A binder to this site on the CheY-like chemotaxis protein from Arcicella has to cover nonpolar side chains on helices while also satisfying the polar groups of an adjoining strand and loops, which lose their water when buried.

Target sequence: MKLNLLIVDDDKMVQTLHSIIAKKSGLTDSPINFADGQQAFDFIVNNHGDDAYLILLDINMPIMNGWELLEALQKQALKNQIYVVMVSSSIDQHDLDKASTYEQVISYVSKPLTKDILEGLKAQPQVKHFFEN

Starting nanobody (VHH) sequence: QVQLQESGGGLVQPGGSLRLSCAASGFINPFSGMNWVRQAPGEGREWVSSINVRNGNTYYADSVKGRFTIARDNVKNTLYLLMDSLKSDDTAVYYCARGGGFFSYNVGFFTSWGQGTQVTVSS

Predicted starting complex, target first:
Amino acid sequence: MKLNLLIVDDDKMVQTLHSIIAKKSGLTDSPINFADGQQAFDFIVNNHGDDAYLILLDINMPIMNGWELLEALQKQALKNQIYVVMVSSSIDQHDLDKASTYEQVISYVSKPLTKDILEGLKAQPQVKHFFEN
Amino acid sequence: QVQLQESGGGLVQPGGSLRLSCAASGFINPFSGMNWVRQAPGEGREWVSSINVRNGNTYYADSVKGRFTIARDNVKNTLYLLMDSLKSDDTAVYYCARGGGFFSYNVGFFTSWGQGTQVTVSS
């Protein structure tokens, strides 16, 4: 079972920064970037097998926003393990509470992400077994 | 920003009990949990206990398991540590702490800290 790191954010600078620190943190050698939720959705549903996905998900994006992607993934009833980290430039209680209702969401953090945040995510019970060895 | 204020520390005899409180204000990130950390004189900071805000699950360091109880009051937004069967080794400053958007037992990932409350167990 392979863990794929997806960076879903329409800001190219954020994509680049998060790709760099994901590599430095040892999350992945090959993060996959998408500028909108629809591209990420199509990638996941067309990539058959037992792959797992860790998604760094921006909320505000064109075409399909972060909330719409979460809803679409839930409706698909995929057998793949999907873990979502919500990433936002601003945090408010309404968004935090909403995110906590999605079982696939394991974290909610402000951007830009730091190396320490990503290393902390590797230790989360849901995903730490992908990083042991 | 979340602000954290501890209270309830004091001097107690071995075998005694104390209840610590931590008042939290500001944003409540359900993903980061709420934590107790202690620092004994001359030592590093030691994780003591955590509660997961989303599901209410509780976690304890081996050194306090069975003696300490963490609890949260949703209405008052207050974290508690009920400490029973106290030993001299429990003497420390106790801190309430929160992480930066994920649940962790690792003190290095905690980003918000209270001022601390002193617990002294007389020898």
């Amino acid at each position: 079972m392979k863990l794929n790191l997806l960076i879903v954010d329409d800001d190219k600078m954020v994509q680049t920064l998060h790709s760099i620190i994901a590599k430095k943190s040892g999350l992945t050698d090959s993060p996959i970037n998408f500028a909108d939720g629809q591209q990420a959705f199509d990638f996941i549903v067309n990539n058959h097998g037992d792959d797992a996905y860790l998604i760094l998900l921006d909320i505000n994006m064109p075409i399909m926003n972060g909330w719409e992607l979460l809803e679409a993934l839930q409706k698909q009833a995929l057998k793949n393990q999907i873990y979502v980290v919500m990433v936002s430039s601003s945090i408010d209680q309404h968004d935090l509470d909403k995110a906590s209702t999605y079982e696939q969401v394991i974290s909610y953090v402000s951007k830009p992400l730091t190396k320490d945040i990503l290393e902390g995510l590797k230790a989360q019970p849901q995903v730490k077994h992908f990083f042991e060895n | 920003q979340v602000q954290l204020q501890e209270s309830g520390g004091g001097l107690v005899q071995p075998g005694g009990s104390l209840r610590l409180s931590c008042a939290a204000s500001g944003f409540i990130n359900p993903f980061s949990g709420m934590n107790w950390v202690r620092q004994a004189p001359g030592e590093g900071r030691e994780w003591v206990s955590s509660i997961n805000v989303r599901n209410g699950n509780t976690y304890y360091a081996d050194s306090v398991k069975g003696r300490f109880t963490i609890a949260r009051d949703n209405v008052k937004n207050t974290l508690y540590l009920l400490m029973d069967s106290l030993k001299s080794d429990d003497t420390a400053v106790y801190y309430c702490a929160r992480g930066g958007g994920f649940f962790s037992y690792n003190v290095g990932f905690f980003t918000s800290w209270g001022q601390g409350t002193q617990v002294t167990v007389s020898s």

All structures and binding effects described here were computed and would need experimental confirmation. Numbering is sequential along each chain and follows no antibody scheme. Every substitution was made in the binder, on the best design so far, termed the parent sequence.

The first variant changed arginine 54 to glycine and phenylalanine 102 to threonine. Arg54 in CDR2 had hydrogen-bonded to the target backbone at Ser100, Tyr102 and Val105, and Phe102 in CDR3 had rested against target Ile117, Gly120, Leu121 and Gln124. Owing to these substitutions, the predicted complex weakened. No reliable binding geometry emerged, plausibly because a hydrogen-bond donor and an aromatic surface were removed together.

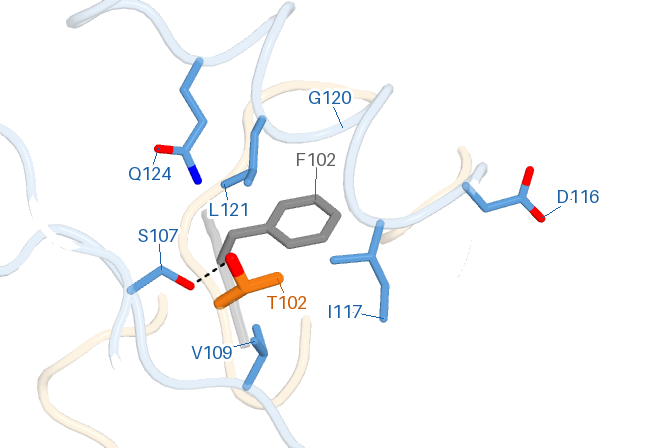
Phenylalanine 102 to threonine, with the old side chain gray, the new one orange, and target residues including Ile117, Gly120 and Leu121 blue. Here and below, any dashes link polar atoms that lie close in one sampled model; the text counts only contacts that most of the models share.

Glycine 101 to asparagine was combined with phenylalanine 102 to tyrosine. The Gly101 backbone had bonded to target Ser107 and Tyr108, beside the helix contacts of Phe102. This variant behaved as an improved binder in the model and became the parent sequence. Asn101 kept the Ser107 bond and touched target Val109, while Tyr102 retained most of the ring's packing and bonded to the target Ile117 backbone. These gains may have outweighed hydrogen bonds lost at binder Asn29 and Phe103.

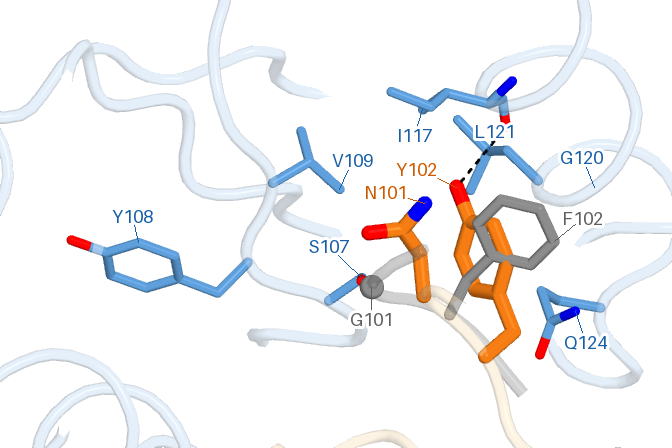
Glycine 101 to asparagine and phenylalanine 102 to tyrosine, near target Ser107, Val109 and Ile117.

The next variant carried glycine 33 to tyrosine, asparagine 52 to serine, arginine 54 to lysine and glycine 108 to aspartate. Of the old residues, only Arg54, with its bonds to the target backbone, had made steady contact. The predicted effect on binding was unfavorable. The binder could not be placed with confidence, so the contacts did not reveal which substitution was responsible.

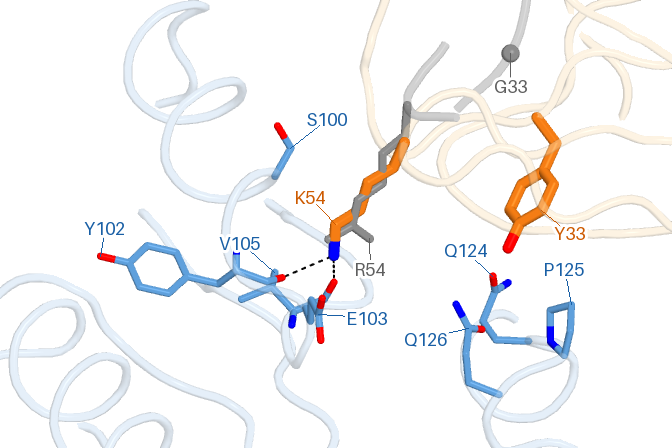
Arginine 54 to lysine and glycine 33 to tyrosine, near target Ser100, Tyr102, Val105 and Gln124.

Asparagine 29 to serine, glycine 33 to phenylalanine, asparagine 52 to tryptophan and phenylalanine 109 to leucine were then introduced. Asn29 had grazed target Leu96 and Tyr108, and the others had no persistent contact. The computed consequence for complex formation was a gain, and all were carried forward. Phe33 lay against target Gln124, Trp52 against Ile106 and Gln126, and Leu109 against Asp116, while Ser29 stayed peripheral. Binder Asn101 also gained a bond to the target Tyr108 backbone. A broader contact surface probably helped, although no single substitution could be credited.

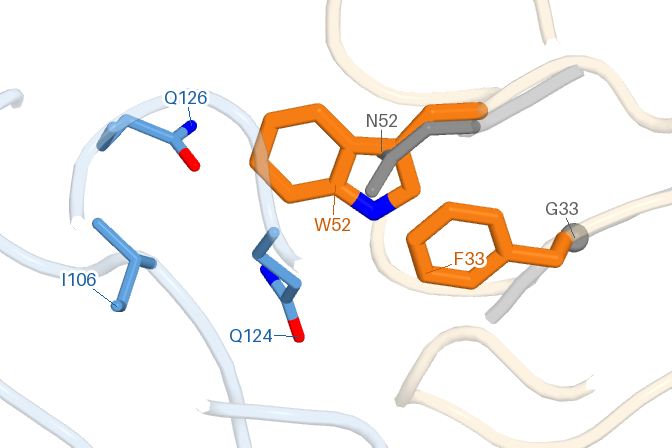
Asparagine 52 to tryptophan and glycine 33 to phenylalanine near target Ile106, Gln124 and Gln126, with the old binder laid onto the new pose.

Phenylalanine 31 to glutamine was paired with asparagine 55 to serine. Phe31 in CDR1 had nestled among target Leu96, Ala99, Ser100 and Val105 through Tyr108, whereas Asn55 had only brushed Gln126. Predicted affinity declined sharply from the parent sequence, and no dependable pose was found. Putting a polar amide where a ring had filled the space between helix and strand was the likelier cause.

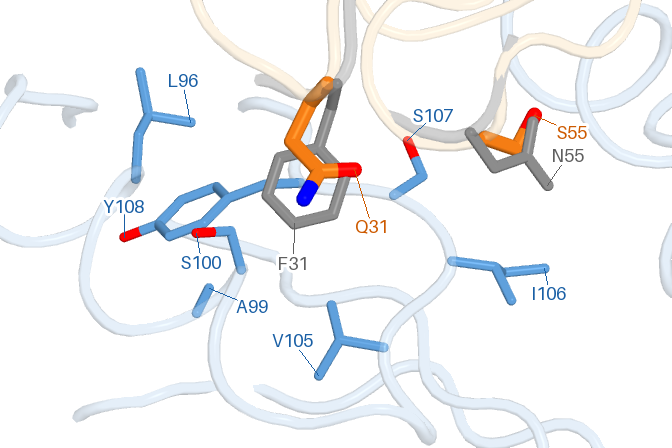
Phenylalanine 31 to glutamine and asparagine 55 to serine, laid onto the earlier pose, with target Leu96, Ala99, Val105 and Tyr108.

Another variant changed phenylalanine 27 to leucine and tyrosine 59 to arginine. Phe27 had contacted target Gln93 and Leu96, and Tyr59 had covered Pro125. With these substitutions, the modelled complex weakened. Leu27 reached only Gln93. Arg59 bonded to the target Ala123 backbone but left Pro125 and approached target Lys128, suggesting that charge repulsion and lost packing outweighed the new bond.

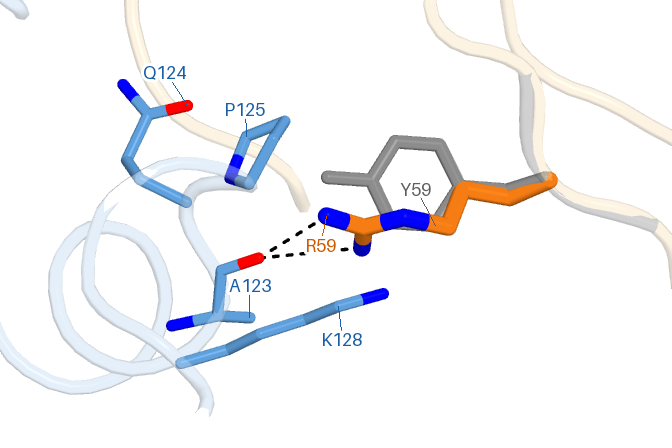
Tyrosine 59 to arginine, near target Ala123, Pro125 and Lys128.

Proline 30 to isoleucine and tyrosine 59 to serine followed. Pro30 had lain against target Leu96 and Ser100, and Tyr59 against Pro125. The variant was predicted to be a compromised binder. Ile30 kept only Ser100, Ser59 made no lasting contact, and binder Tyr102 slipped from target Asp116 and Gly120. Reduced packing was a reasonable explanation.

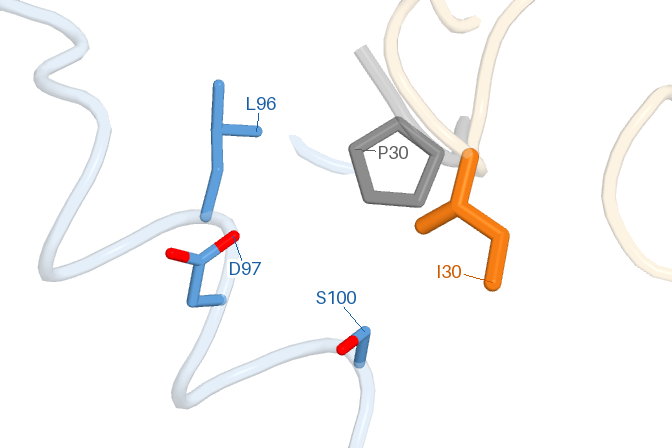
Proline 30 to isoleucine, near target Leu96, Asp97 and Ser100.

Phenylalanine 33 to tryptophan was tested with tyrosine 102 to arginine. Phe33 had touched target Gln124, and binder Tyr102 had spanned target Asp116, Ile117 and Gly120. The computed effect was strongly unfavorable, leaving no trustworthy pose. A flexible, charged arginine may have been a poor substitute for a ring on this helix, although crowding by Trp33 could not be excluded.

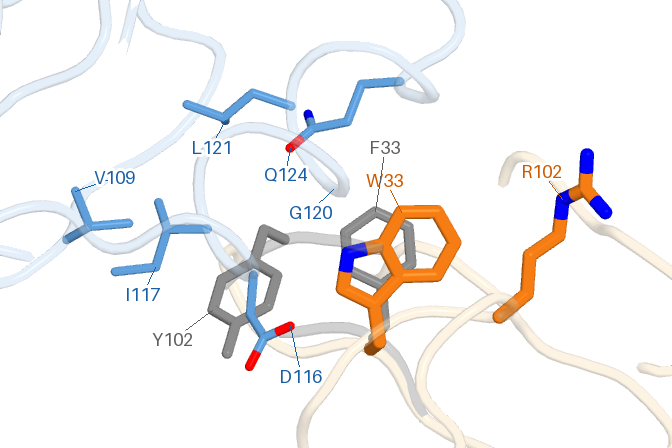
Tyrosine 102 to arginine and phenylalanine 33 to tryptophan, laid onto the earlier pose, with target Asp116, Ile117, Gly120 and Gln124.

Asparagine 55 to serine was next combined with tyrosine 102 to proline, altering the marginal contact with target Gln126 and the same helix contacts. The predicted consequence was a large loss in complex formation, and the binder's placement was uncertain. Proline removes the aromatic surface and constrains the backbone, which probably mattered more than the change at position 55.

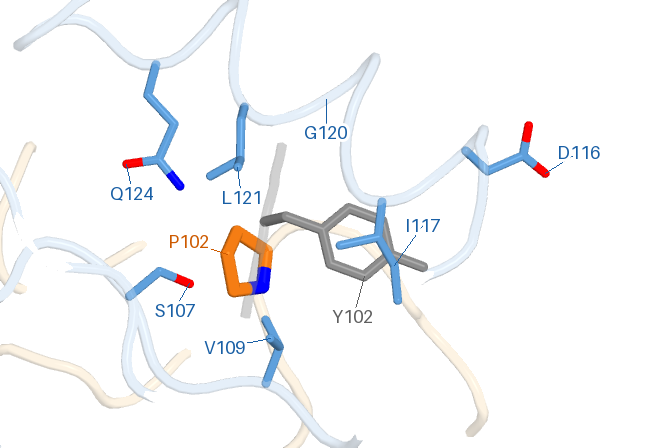
Tyrosine 102 to proline, near target Asp116, Ile117 and Gly120.

Serine 32 to alanine was paired with arginine 54 to lysine. Ser32 had no stable target contact, while Arg54 still bonded to the target backbone at Ser100, Tyr102 and Val105. Predicted affinity improved over the parent sequence, and both substitutions were retained. Ala32 remained out of contact, and Lys54 kept the latter two bonds while resting on Ser100. Lysine could apparently serve as the donor here, but the contacts did not explain the gain.

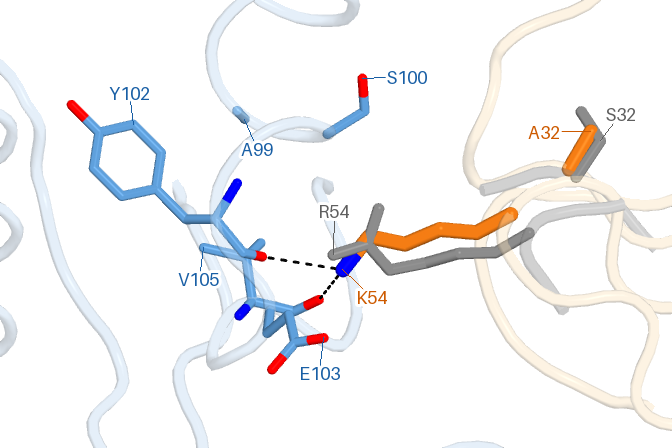
Arginine 54 to lysine and serine 32 to alanine, with target Ser100, Tyr102 and Val105.

Asparagine 57 to phenylalanine and phenylalanine 103 to leucine came next. Asn57 had skimmed target Pro125 and Gln126, and Phe103 had pressed against Ala123. Owing to this pair, the computed complex weakened. Phe57 settled on Pro125, but Leu103 only grazed target Gly120 and Ala123, and binder Lys54 lost its packing on target Ser100. The smaller side chain at 103 may have cost more than the new ring supplied.

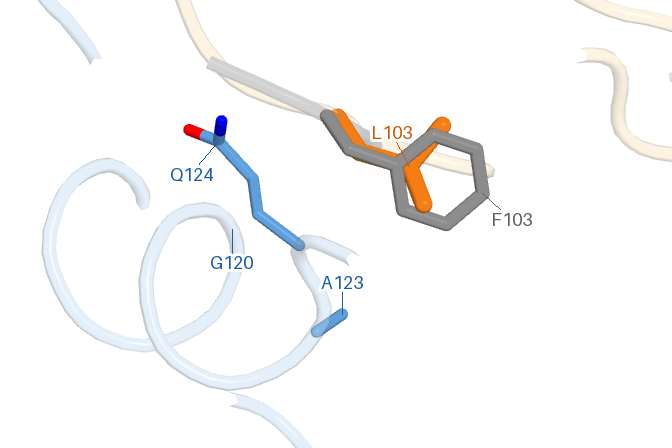
Phenylalanine 103 to leucine, near target Gly120, Ala123 and Gln124.

Tyrosine 59 to arginine was then joined by leucine 109 to glutamate. The old residues had contacted target Pro125 and Asp116, respectively. In the model, this variant behaved as a poorer binder. Arg59 again bonded to the target Ala123 backbone near Lys128, and Glu109 sat against Asp116. Each new side chain thus faced a like charge, making repulsion a likely cause.

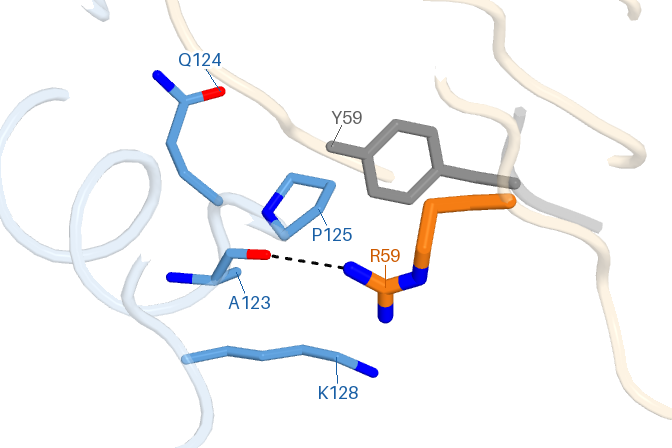
Tyrosine 59 to arginine, with target Ala123, Gln124, Pro125 and Lys128.

A further variant changed asparagine 57 to aspartate and tyrosine 59 to isoleucine. Asn57 had lightly touched target Pro125 and Gln126, and Tyr59 had rested on Pro125. The predicted effect was strongly favorable, and this became the parent sequence. Both new residues packed against Pro125, Asp57 hydrogen-bonded to Gln126, and binder Phe103 gained packing and a backbone bond with target Gln124. Together, a hydrogen-bond acceptor and a compact nonpolar side chain appeared to fit this loop more closely.

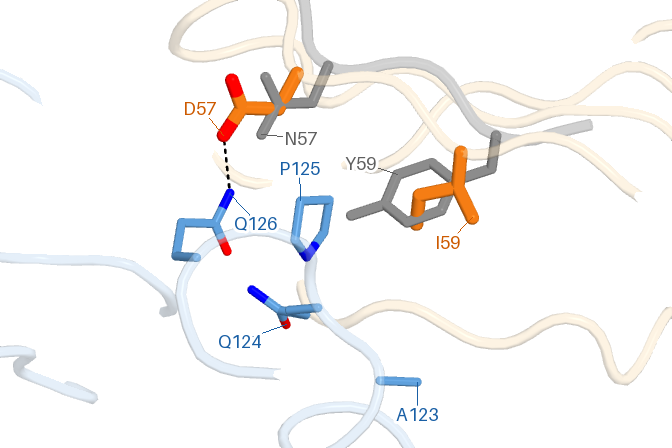
Tyrosine 59 to isoleucine and asparagine 57 to aspartate, near target Gln124, Pro125 and Gln126.

Phenylalanine 33 to proline, isoleucine 59 to asparagine, tyrosine 102 to asparagine and phenylalanine 103 to tryptophan were made together. The old residues had collectively covered target Asp116, Ile117 and Ala123 through Pro125. The computed result was a large loss in complex formation, with no credible pose. Removing several packing surfaces at once could account for this, but individual effects were not separable.

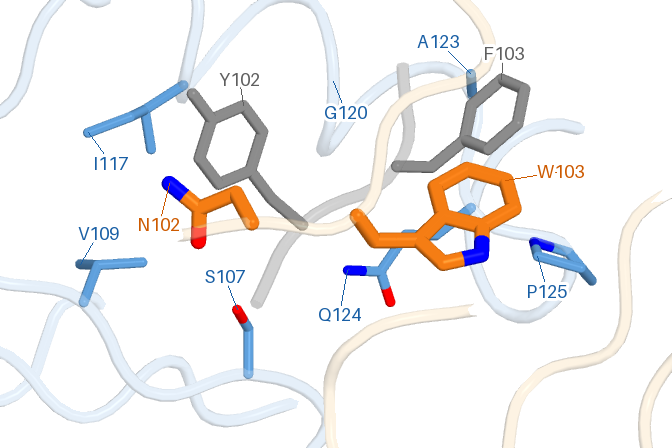
Tyrosine 102 to asparagine and phenylalanine 103 to tryptophan, near target Ile117, Gly120, Ala123 and Gln124.

Serine 29 to leucine, proline 30 to asparagine, tryptophan 52 to glutamine and tyrosine 102 to tryptophan were also combined. Ser29 had brushed target Leu96, while Pro30 had contacted Leu96 and Ser100. Trp52 had covered target Ile106 and Gln126, and binder Tyr102 had lain on Asp116 and Ile117. Predicted affinity fell far below that of the parent sequence. No reliable structure resulted, so lost packing at 30 and 52 and excess bulk at 102 remained only possible causes.

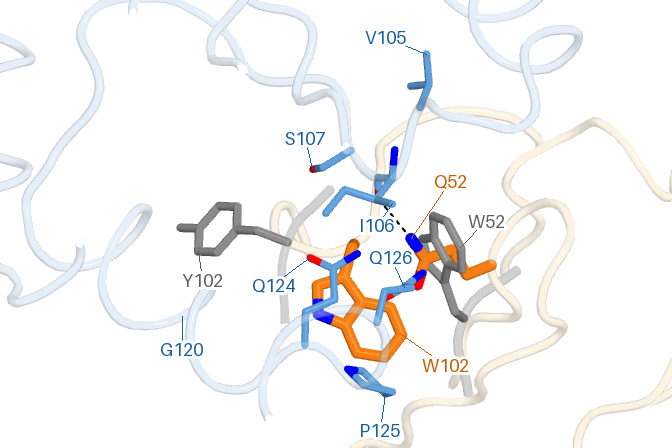
Tyrosine 102 to tryptophan and tryptophan 52 to glutamine, near target Ile106, Gly120, Gln124 and Gln126.

The best design overall was the variant that introduced Asp57 and Ile59, which also inherited Ser29, Ala32, Phe33, Trp52, Lys54, Asn101, Tyr102 and Leu109. It was predicted to bind far better than the starting nanobody, and its interface was modelled with confidence.

Final sequence: QVQLQESGGGLVQPGGSLRLSCAASGFISPFAFMNWVRQAPGEGREWVSSIWVKNGDTIYADSVKGRFTIARDNVKNTLYLLMDSLKSDDTAVYYCARGGNYFSYNVGLFTSWGQGTQVTVSS

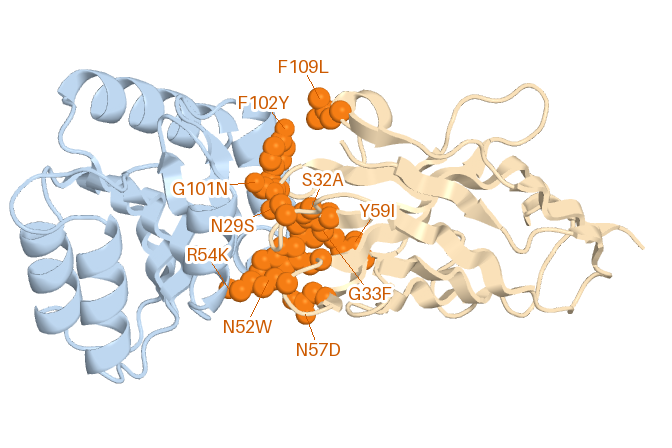
The whole final complex, with the target pale blue, the binder pale orange, and side chains that differ from the start as orange spheres.

For this target, the predictions favored nonpolar rings at binder positions 27, 30 and 31 around target Leu96, with Phe31 reaching the adjacent strand. They favored Tyr102, Phe103 and an uncharged Leu109 along the target helix from Asp116 to Ala123, and aromatic residues at 33 and 52 against target Gln124, Ile106 and Gln126. The preferred polar residues were lysine or arginine at 54 and asparagine at 101, both bonding to the target backbone, and aspartate at 57, bonding to target Gln126 beside a nonpolar Ile59 on Pro125. The predictions disfavored variants that removed the rings at 31 or 102, or that placed like charges near target Lys128 or Asp116. Because substitutions were always made in combination, these position-specific preferences remain inferences.